# Interface edits in a minibinder against a flavobacterial response regulatory domain

The binder covers a helical surface where exposed isoleucine and leucine side chains lie among charged residues, together with a neighboring leucine and phenylalanine patch. This surface belongs to a response regulatory domain-containing protein from Flavobacteriia, and the 76-residue minibinder meets it mainly through its second and third helices. Every structure and outcome here reflects how a prediction model sees the interface, and none is a laboratory measurement.

Target sequence: MRSLCILLVDDDKIERLKFKKVCQEVNFESNVIEAKDGETALLLLNDCKTPFDLIISDLNMPGIDGFEFLSTLKKNPEFKNIPIVIMSTSQNKIDLDRCYKFGISGYFTKPLKFSDYSDSVISLLEYWDKASLSSRLNAS

Starting binder sequence: NPEAEELTPGERAEVKVLAKESYELIKDIRSYGGGDTADFLSDILKDFEEKKLLDDLRQAVRYLRRDLRRIKAANQ

## The helical face and the Leu112 loop

Design 1 applies p.Phe40Met/p.Ala60Gly to the starting binder. Phe40, in helix 2, rests against target Leu17, Lys18, Lys21 and Phe114, while Ala60, in helix 3, meets target Ile14. The pair comes out far ahead in the prediction and becomes the running best. Met40 keeps all of those partners except Leu17, and Gly60 only grazes Ile14. Binder Ile44 now reaches target Ile14, and binder Phe48 reaches target Lys13. A flexible methionine and the loss of a methyl group may let the helices settle closer, but neither edit can be credited alone.

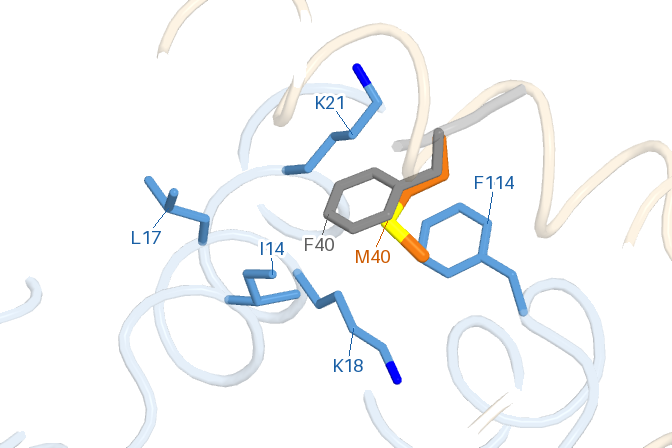
The p.Phe40Met edit, with the old side chain in gray, the new one in orange, and target Ile14, Leu17, Lys18, Lys21 and Phe114 in blue. Only one of the repeated predictions is pictured each time, with dashes for its possible hydrogen bonds; the text counts only contacts that most of the models share.

Design 2 adds p.Ile44Leu/p.Arg70Lys. Ile44 in helix 2 lies against target Ile14 and Leu17, and Arg70 in helix 3 against target Leu112. This design ranks far lower than the running best. Lys70 still meets Leu112, but Leu44 has no stable contact, suggesting that side-chain shape matters at position 44 as well as hydrophobicity.

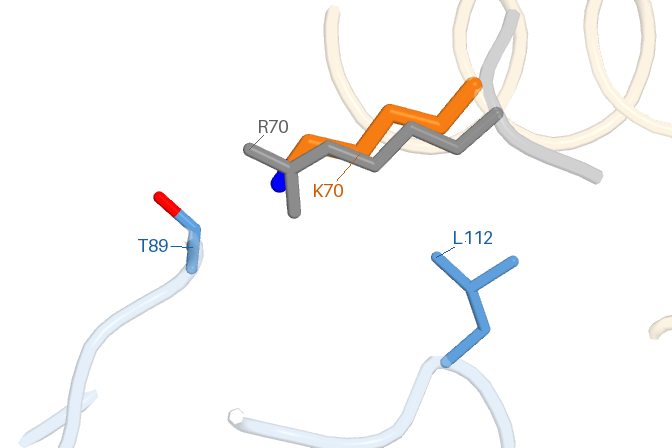
The p.Arg70Lys edit beside target Thr89 and Leu112.

In design 3, p.Arg70Met/p.Ile71Val alters adjacent helix 3 residues that both touch target Leu112. The result is markedly inferior by the score. Met70 preserves the contact, whereas the shorter Val71 loses it. Reduced reach at 71, lost charge at 70, or both could be responsible.

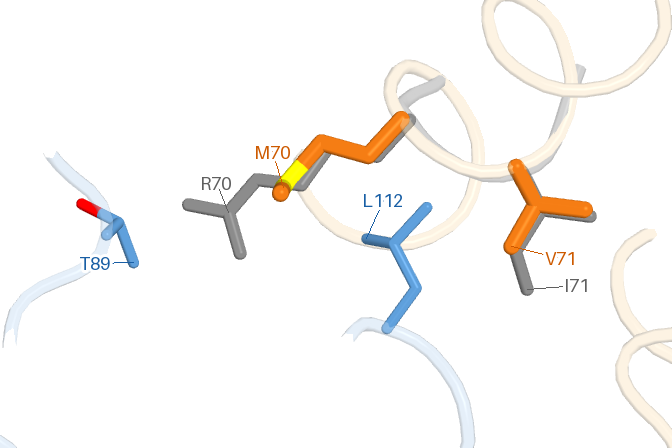
The p.Arg70Met/p.Ile71Val edits with target Thr89 and Leu112.

Design 4 carries p.Asp56Ala/p.Ile71Ser. In helix 3, Asp56 forms a salt bridge with target Lys13, and Ile71 leans on target Leu112. The design is predicted to bind much worse. It cannot be placed reliably on the target, perhaps because it gives up a charge pair and a nonpolar contact at once.

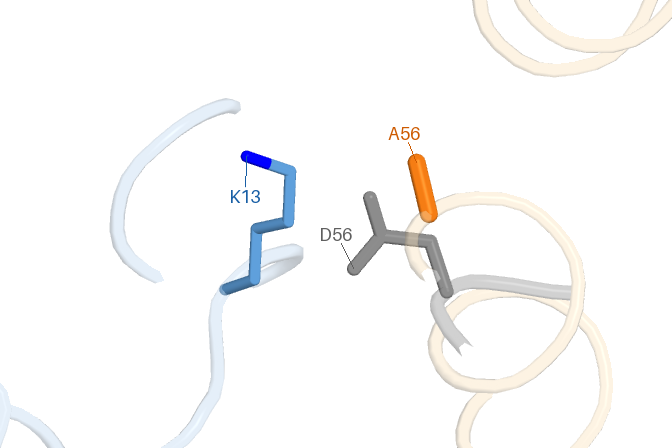
The p.Asp56Ala edit near target Lys13.

## Around target Phe114 and Ile14

Design 5 introduces p.Asp36Tyr/p.Thr37Tyr early in helix 2. In the running best, Asp36 only brushes target Phe114 and Ser115, while Thr37 hydrogen-bonds to the Phe114 backbone. The two designs rank about level, and the edits are not kept. Both tyrosines contact Phe114, with Tyr36 also hydrogen-bonding to target Glu25 and Tyr37 meeting target Lys18. These gains may be offset as binder Ile44 and Phe48 lose hold of target Ile14.

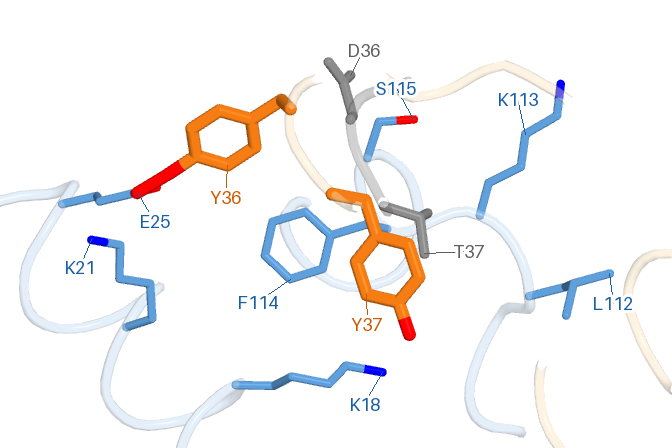
The p.Asp36Tyr/p.Thr37Tyr edits among target residues including Lys18, Glu25 and Phe114.

Design 6 is p.Phe48Asp/p.Asp67Asn. Phe48 in helix 2 covers target Lys13, Ile14 and Leu17, while Asp67 in helix 3 scarcely reaches target Leu112. It falls far behind in the prediction. Asn67 remains marginal, Asp48 finds no lasting partner, and binder Ile44 shifts from target Ile14 toward Lys18 and Lys21. A small carboxylate is probably a poor substitute for a ring on this largely nonpolar patch.

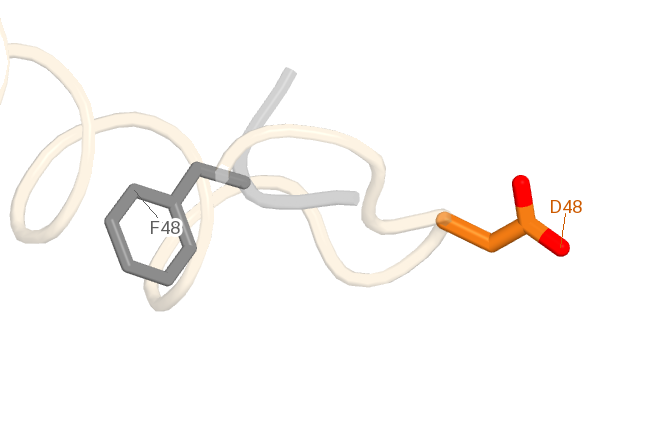
The p.Phe48Asp edit, with the old binder superposed on the new pose and no target residue near enough to draw.

Design 7, p.Thr37Phe/p.Ile71Asp, replaces the threonine bonded to the backbone of target Phe114 and the isoleucine beside target Leu112. Predicted binding is much worse. Phe37 lies against target Lys18 and Phe114, Asp71 makes no persistent contact, and binder Phe48 leaves target Ile14. Since design 5 tolerates a ring at 37, the charge at 71 is the likelier cause, though it is not tested alone.

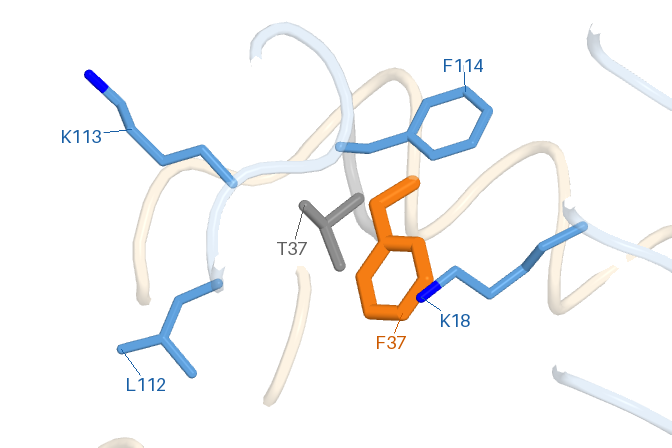
The p.Thr37Phe edit with target Lys18, Leu112, Lys113 and Phe114.

Design 8 combines p.Met40Trp/p.Tyr63Met. Met40 sits among target Lys18, Lys21 and Phe114. Tyr63, in helix 3, contacts target Asp12, Ile14 and Glu15 and hydrogen-bonds to Glu15 and Lys18. The design ranks far lower. Met63 retains only Ile14, while Trp40 adds Ile14 to its partners and binder Ile44 loses both target Ile14 and Leu17. The indole may crowd its neighbor, and new backbone hydrogen bonds elsewhere apparently do not make up for the missing tyrosine hydroxyl.

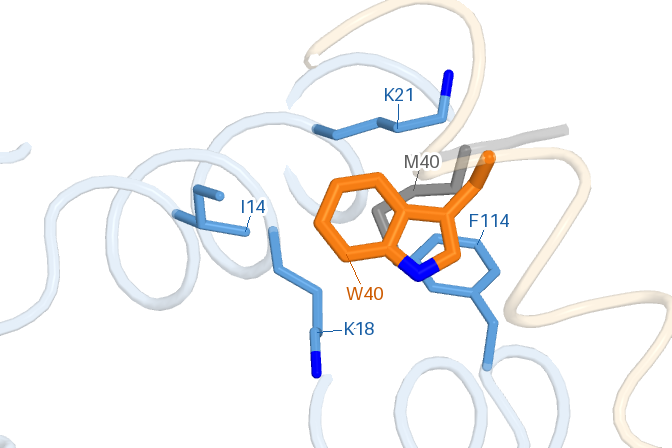
The p.Met40Trp edit amid target Ile14, Lys18, Lys21 and Phe114.

In design 9, p.Leu41Gln/p.Gly60Asp changes residues of helices 2 and 3 that each just skim target Ile14. It is far inferior by the score, and no dependable bound arrangement emerges. Aspartate may not fit so close to Ile14, and glutamine may disturb the binder's own packing.

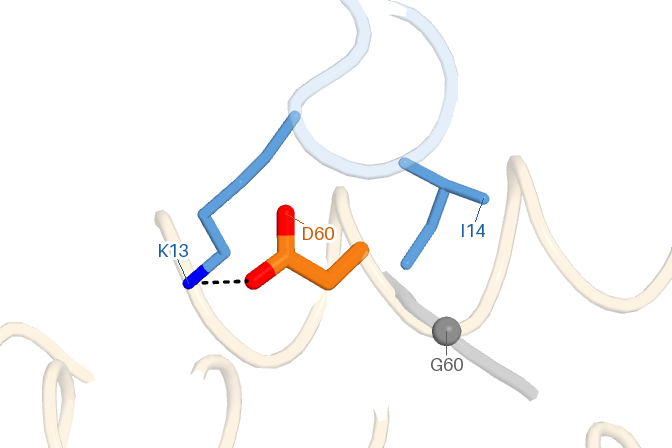
The p.Gly60Asp edit next to target Lys13 and Ile14.

Design 10 makes the edits p.Phe48Arg/p.Tyr63Gln. Both original rings touch target Ile14, with Phe48 extending to target Lys13 and Leu17 and Tyr63 bonding to target Glu15 and Lys18. The prediction puts it far behind. Its position on the target is too uncertain to assign contacts, plausibly because flexible polar side chains cannot replace the aromatic cover around Ile14.

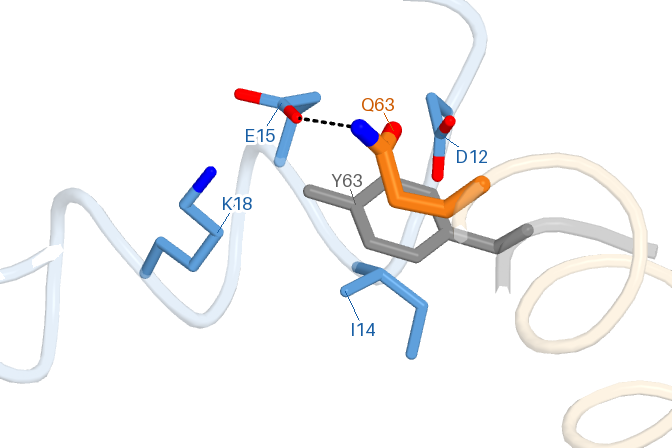
The p.Tyr63Gln edit with target Asp12, Ile14, Glu15 and Lys18.

## The target's lysines and their nonpolar neighbors

Design 11 places p.Asp67Lys/p.Arg70Lys opposite target Leu112, which Asp67 grazes and Arg70 rests against. It is predicted to bind about as well as the running best, which stays unchanged. Both lysines contact Leu112, and Lys67 hydrogen-bonds to its backbone but also approaches target Lys18, where repulsion may cancel the gain. The tolerance of Lys70 here points toward Leu44 as the liability in design 2.

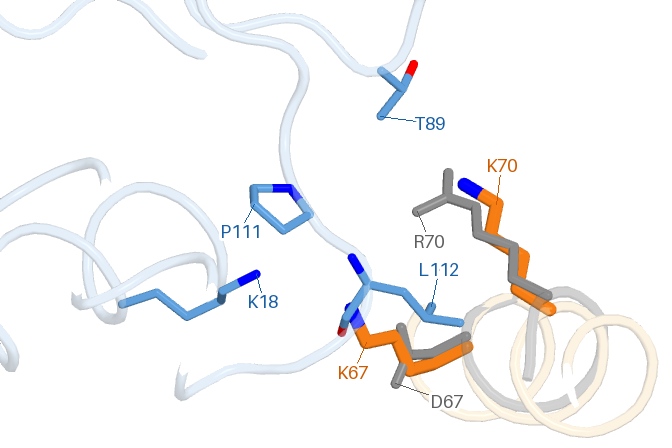
The p.Asp67Lys/p.Arg70Lys edits with target Lys18, Thr89, Pro111 and Leu112.

Design 12 carries p.Leu45Phe/p.Asp56Arg. Leu45 in helix 2 makes slight contact with target Ile14, and Asp56 pairs with target Lys13. This combination ranks much lower. Phe45 engages Ile14, but Arg56 brings positive charge close to target Lys13 and Arg16, and binder Phe48 parts from Lys13. Exchanging a salt bridge for repulsion is a likely cost.

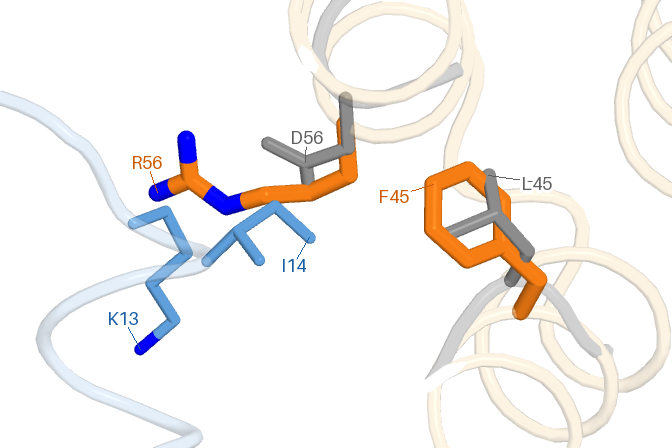
The p.Leu45Phe/p.Asp56Arg edits beside target Lys13 and Ile14.

Design 13, p.Met40His/p.Ala74Leu, changes the methionine that spans target Lys18, Lys21 and Phe114, and a helix 3 alanine at the fringe of target Leu112. By the score it is greatly inferior. His40 loses Lys18, Leu74 stays peripheral, and binder Arg66 switches its salt bridge from target Asp12 to Glu15. A polar ring may follow the hydrocarbon stems of the lysines less well than methionine does.

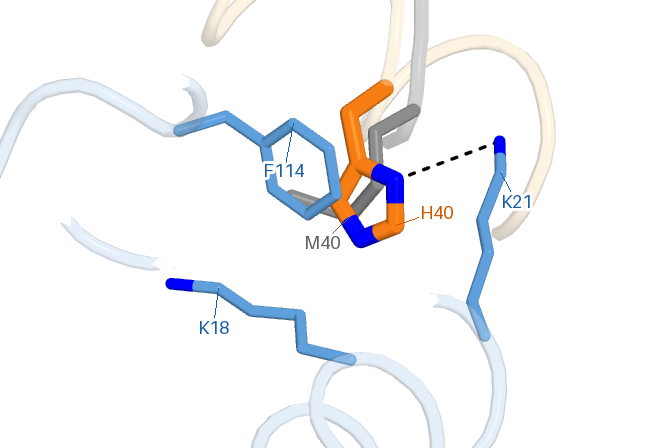
The p.Met40His edit among target Lys18, Lys21 and Phe114.

Design 14 introduces p.Ile44Arg/p.Asp67Met, where Ile44 covers target Ile14 and Leu17 and Asp67 hardly meets target Leu112. It is predicted to bind far worse. Met67 adds little, Arg44 keeps only Leu17, and binder Phe48 loses target Lys13 and Ile14. A long cation probably suits neither this nonpolar patch nor the lysines around it.

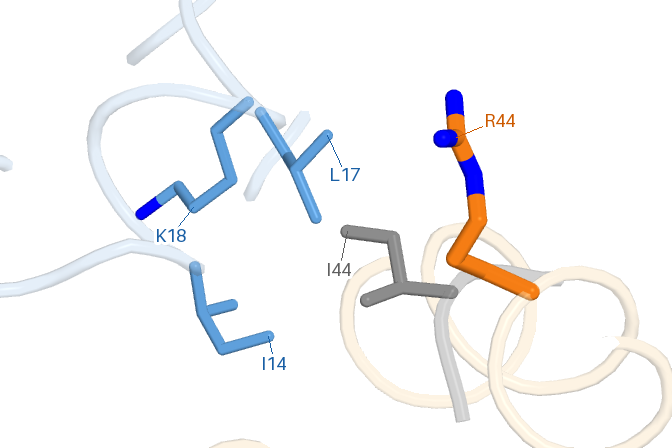
The p.Ile44Arg edit facing target Ile14, Leu17 and Lys18.

## The periphery: binder helix 1 and loops

In design 15, p.Glu24Lys/p.Gly34Met alters a helix 1 residue and a loop residue, neither in regular contact with the target. The design ranks higher and becomes the running best. Met34 lies against target Leu112 and Lys113, binder Thr37 gains a hydrogen bond to the Leu112 backbone, and Lys24 stays out of the interface. Added coverage of the target loop is a plausible reason, although the charge reversal may also contribute.

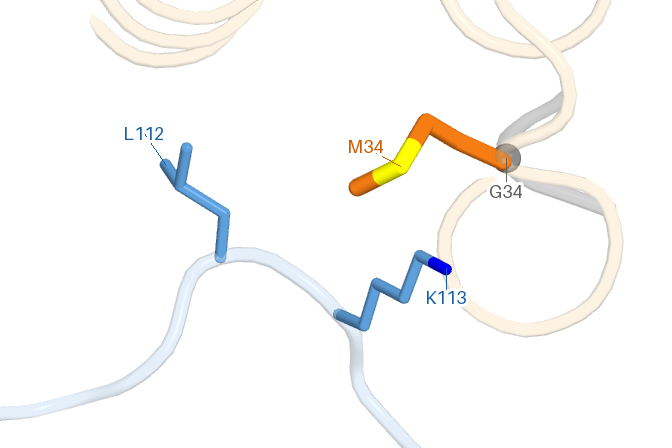
The p.Gly34Met edit beside target Leu112 and Lys113.

Design 16 adds p.Glu6Asp/p.Glu11Asp, at loop and helix 1 positions with no sustained target contact. It comes out about even in the prediction and is not retained. Neither aspartate engages the target, so shortening these side chains while keeping their charge probably matters little.

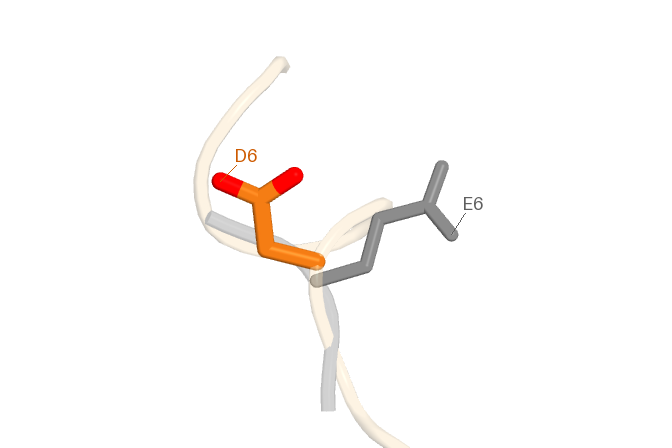
The p.Glu6Asp edit, with no target residue close enough to show.

## The interface as a whole

The best design overall is design 15, carrying p.Glu24Lys/p.Gly34Met/p.Phe40Met/p.Ala60Gly. It ranks far higher than the start, and its interface is predicted with confidence.

Final binder sequence: NPEAEELTPGERAEVKVLAKESYKLIKDIRSYGMGDTADMLSDILKDFEEKKLLDDLRQGVRYLRRDLRRIKAANQ

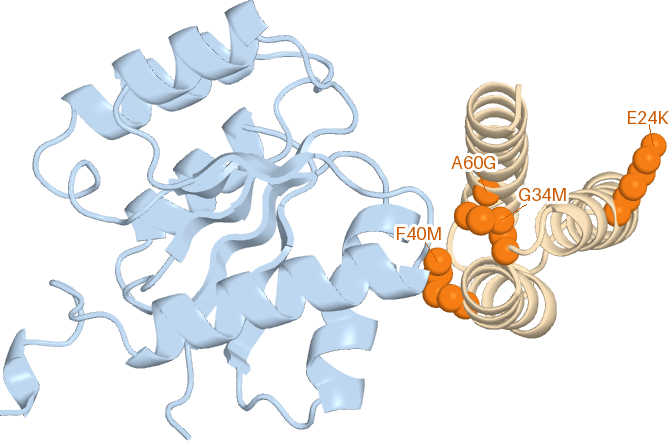
The final complex, with the target in pale blue, the binder in pale orange and side chains that differ from the start as orange spheres.

Because the edits come in pairs, preferences at single positions remain inferences. The predictions favor a nonpolar center, with binder Ile44 and Phe48 over target Ile14 and Leu17, a minimal residue at binder position 60, and flexible binder Met40 against target Lys18, Lys21 and Phe114. At target Leu112, they favor side chains with hydrocarbon reach, supplied by binder Met34, Arg70 and Ile71.

Around this center, they favor complementary polar groups. Binder Asp56, Asp43 and Arg66 pair with target Lys13, Lys21 and Asp12, respectively. Binder Tyr63 hydrogen-bonds to target Glu15 and Lys18, and binder Asp36 and Thr37 to the target backbone between Leu112 and Ser115. The changes to avoid in the binder, as far as the predictions show, are charge at 44, 48 or 60, leucine at 44, tryptophan or histidine at 40, a shorter or polar residue at 71, and loss of the acid at 56 or the tyrosine at 63.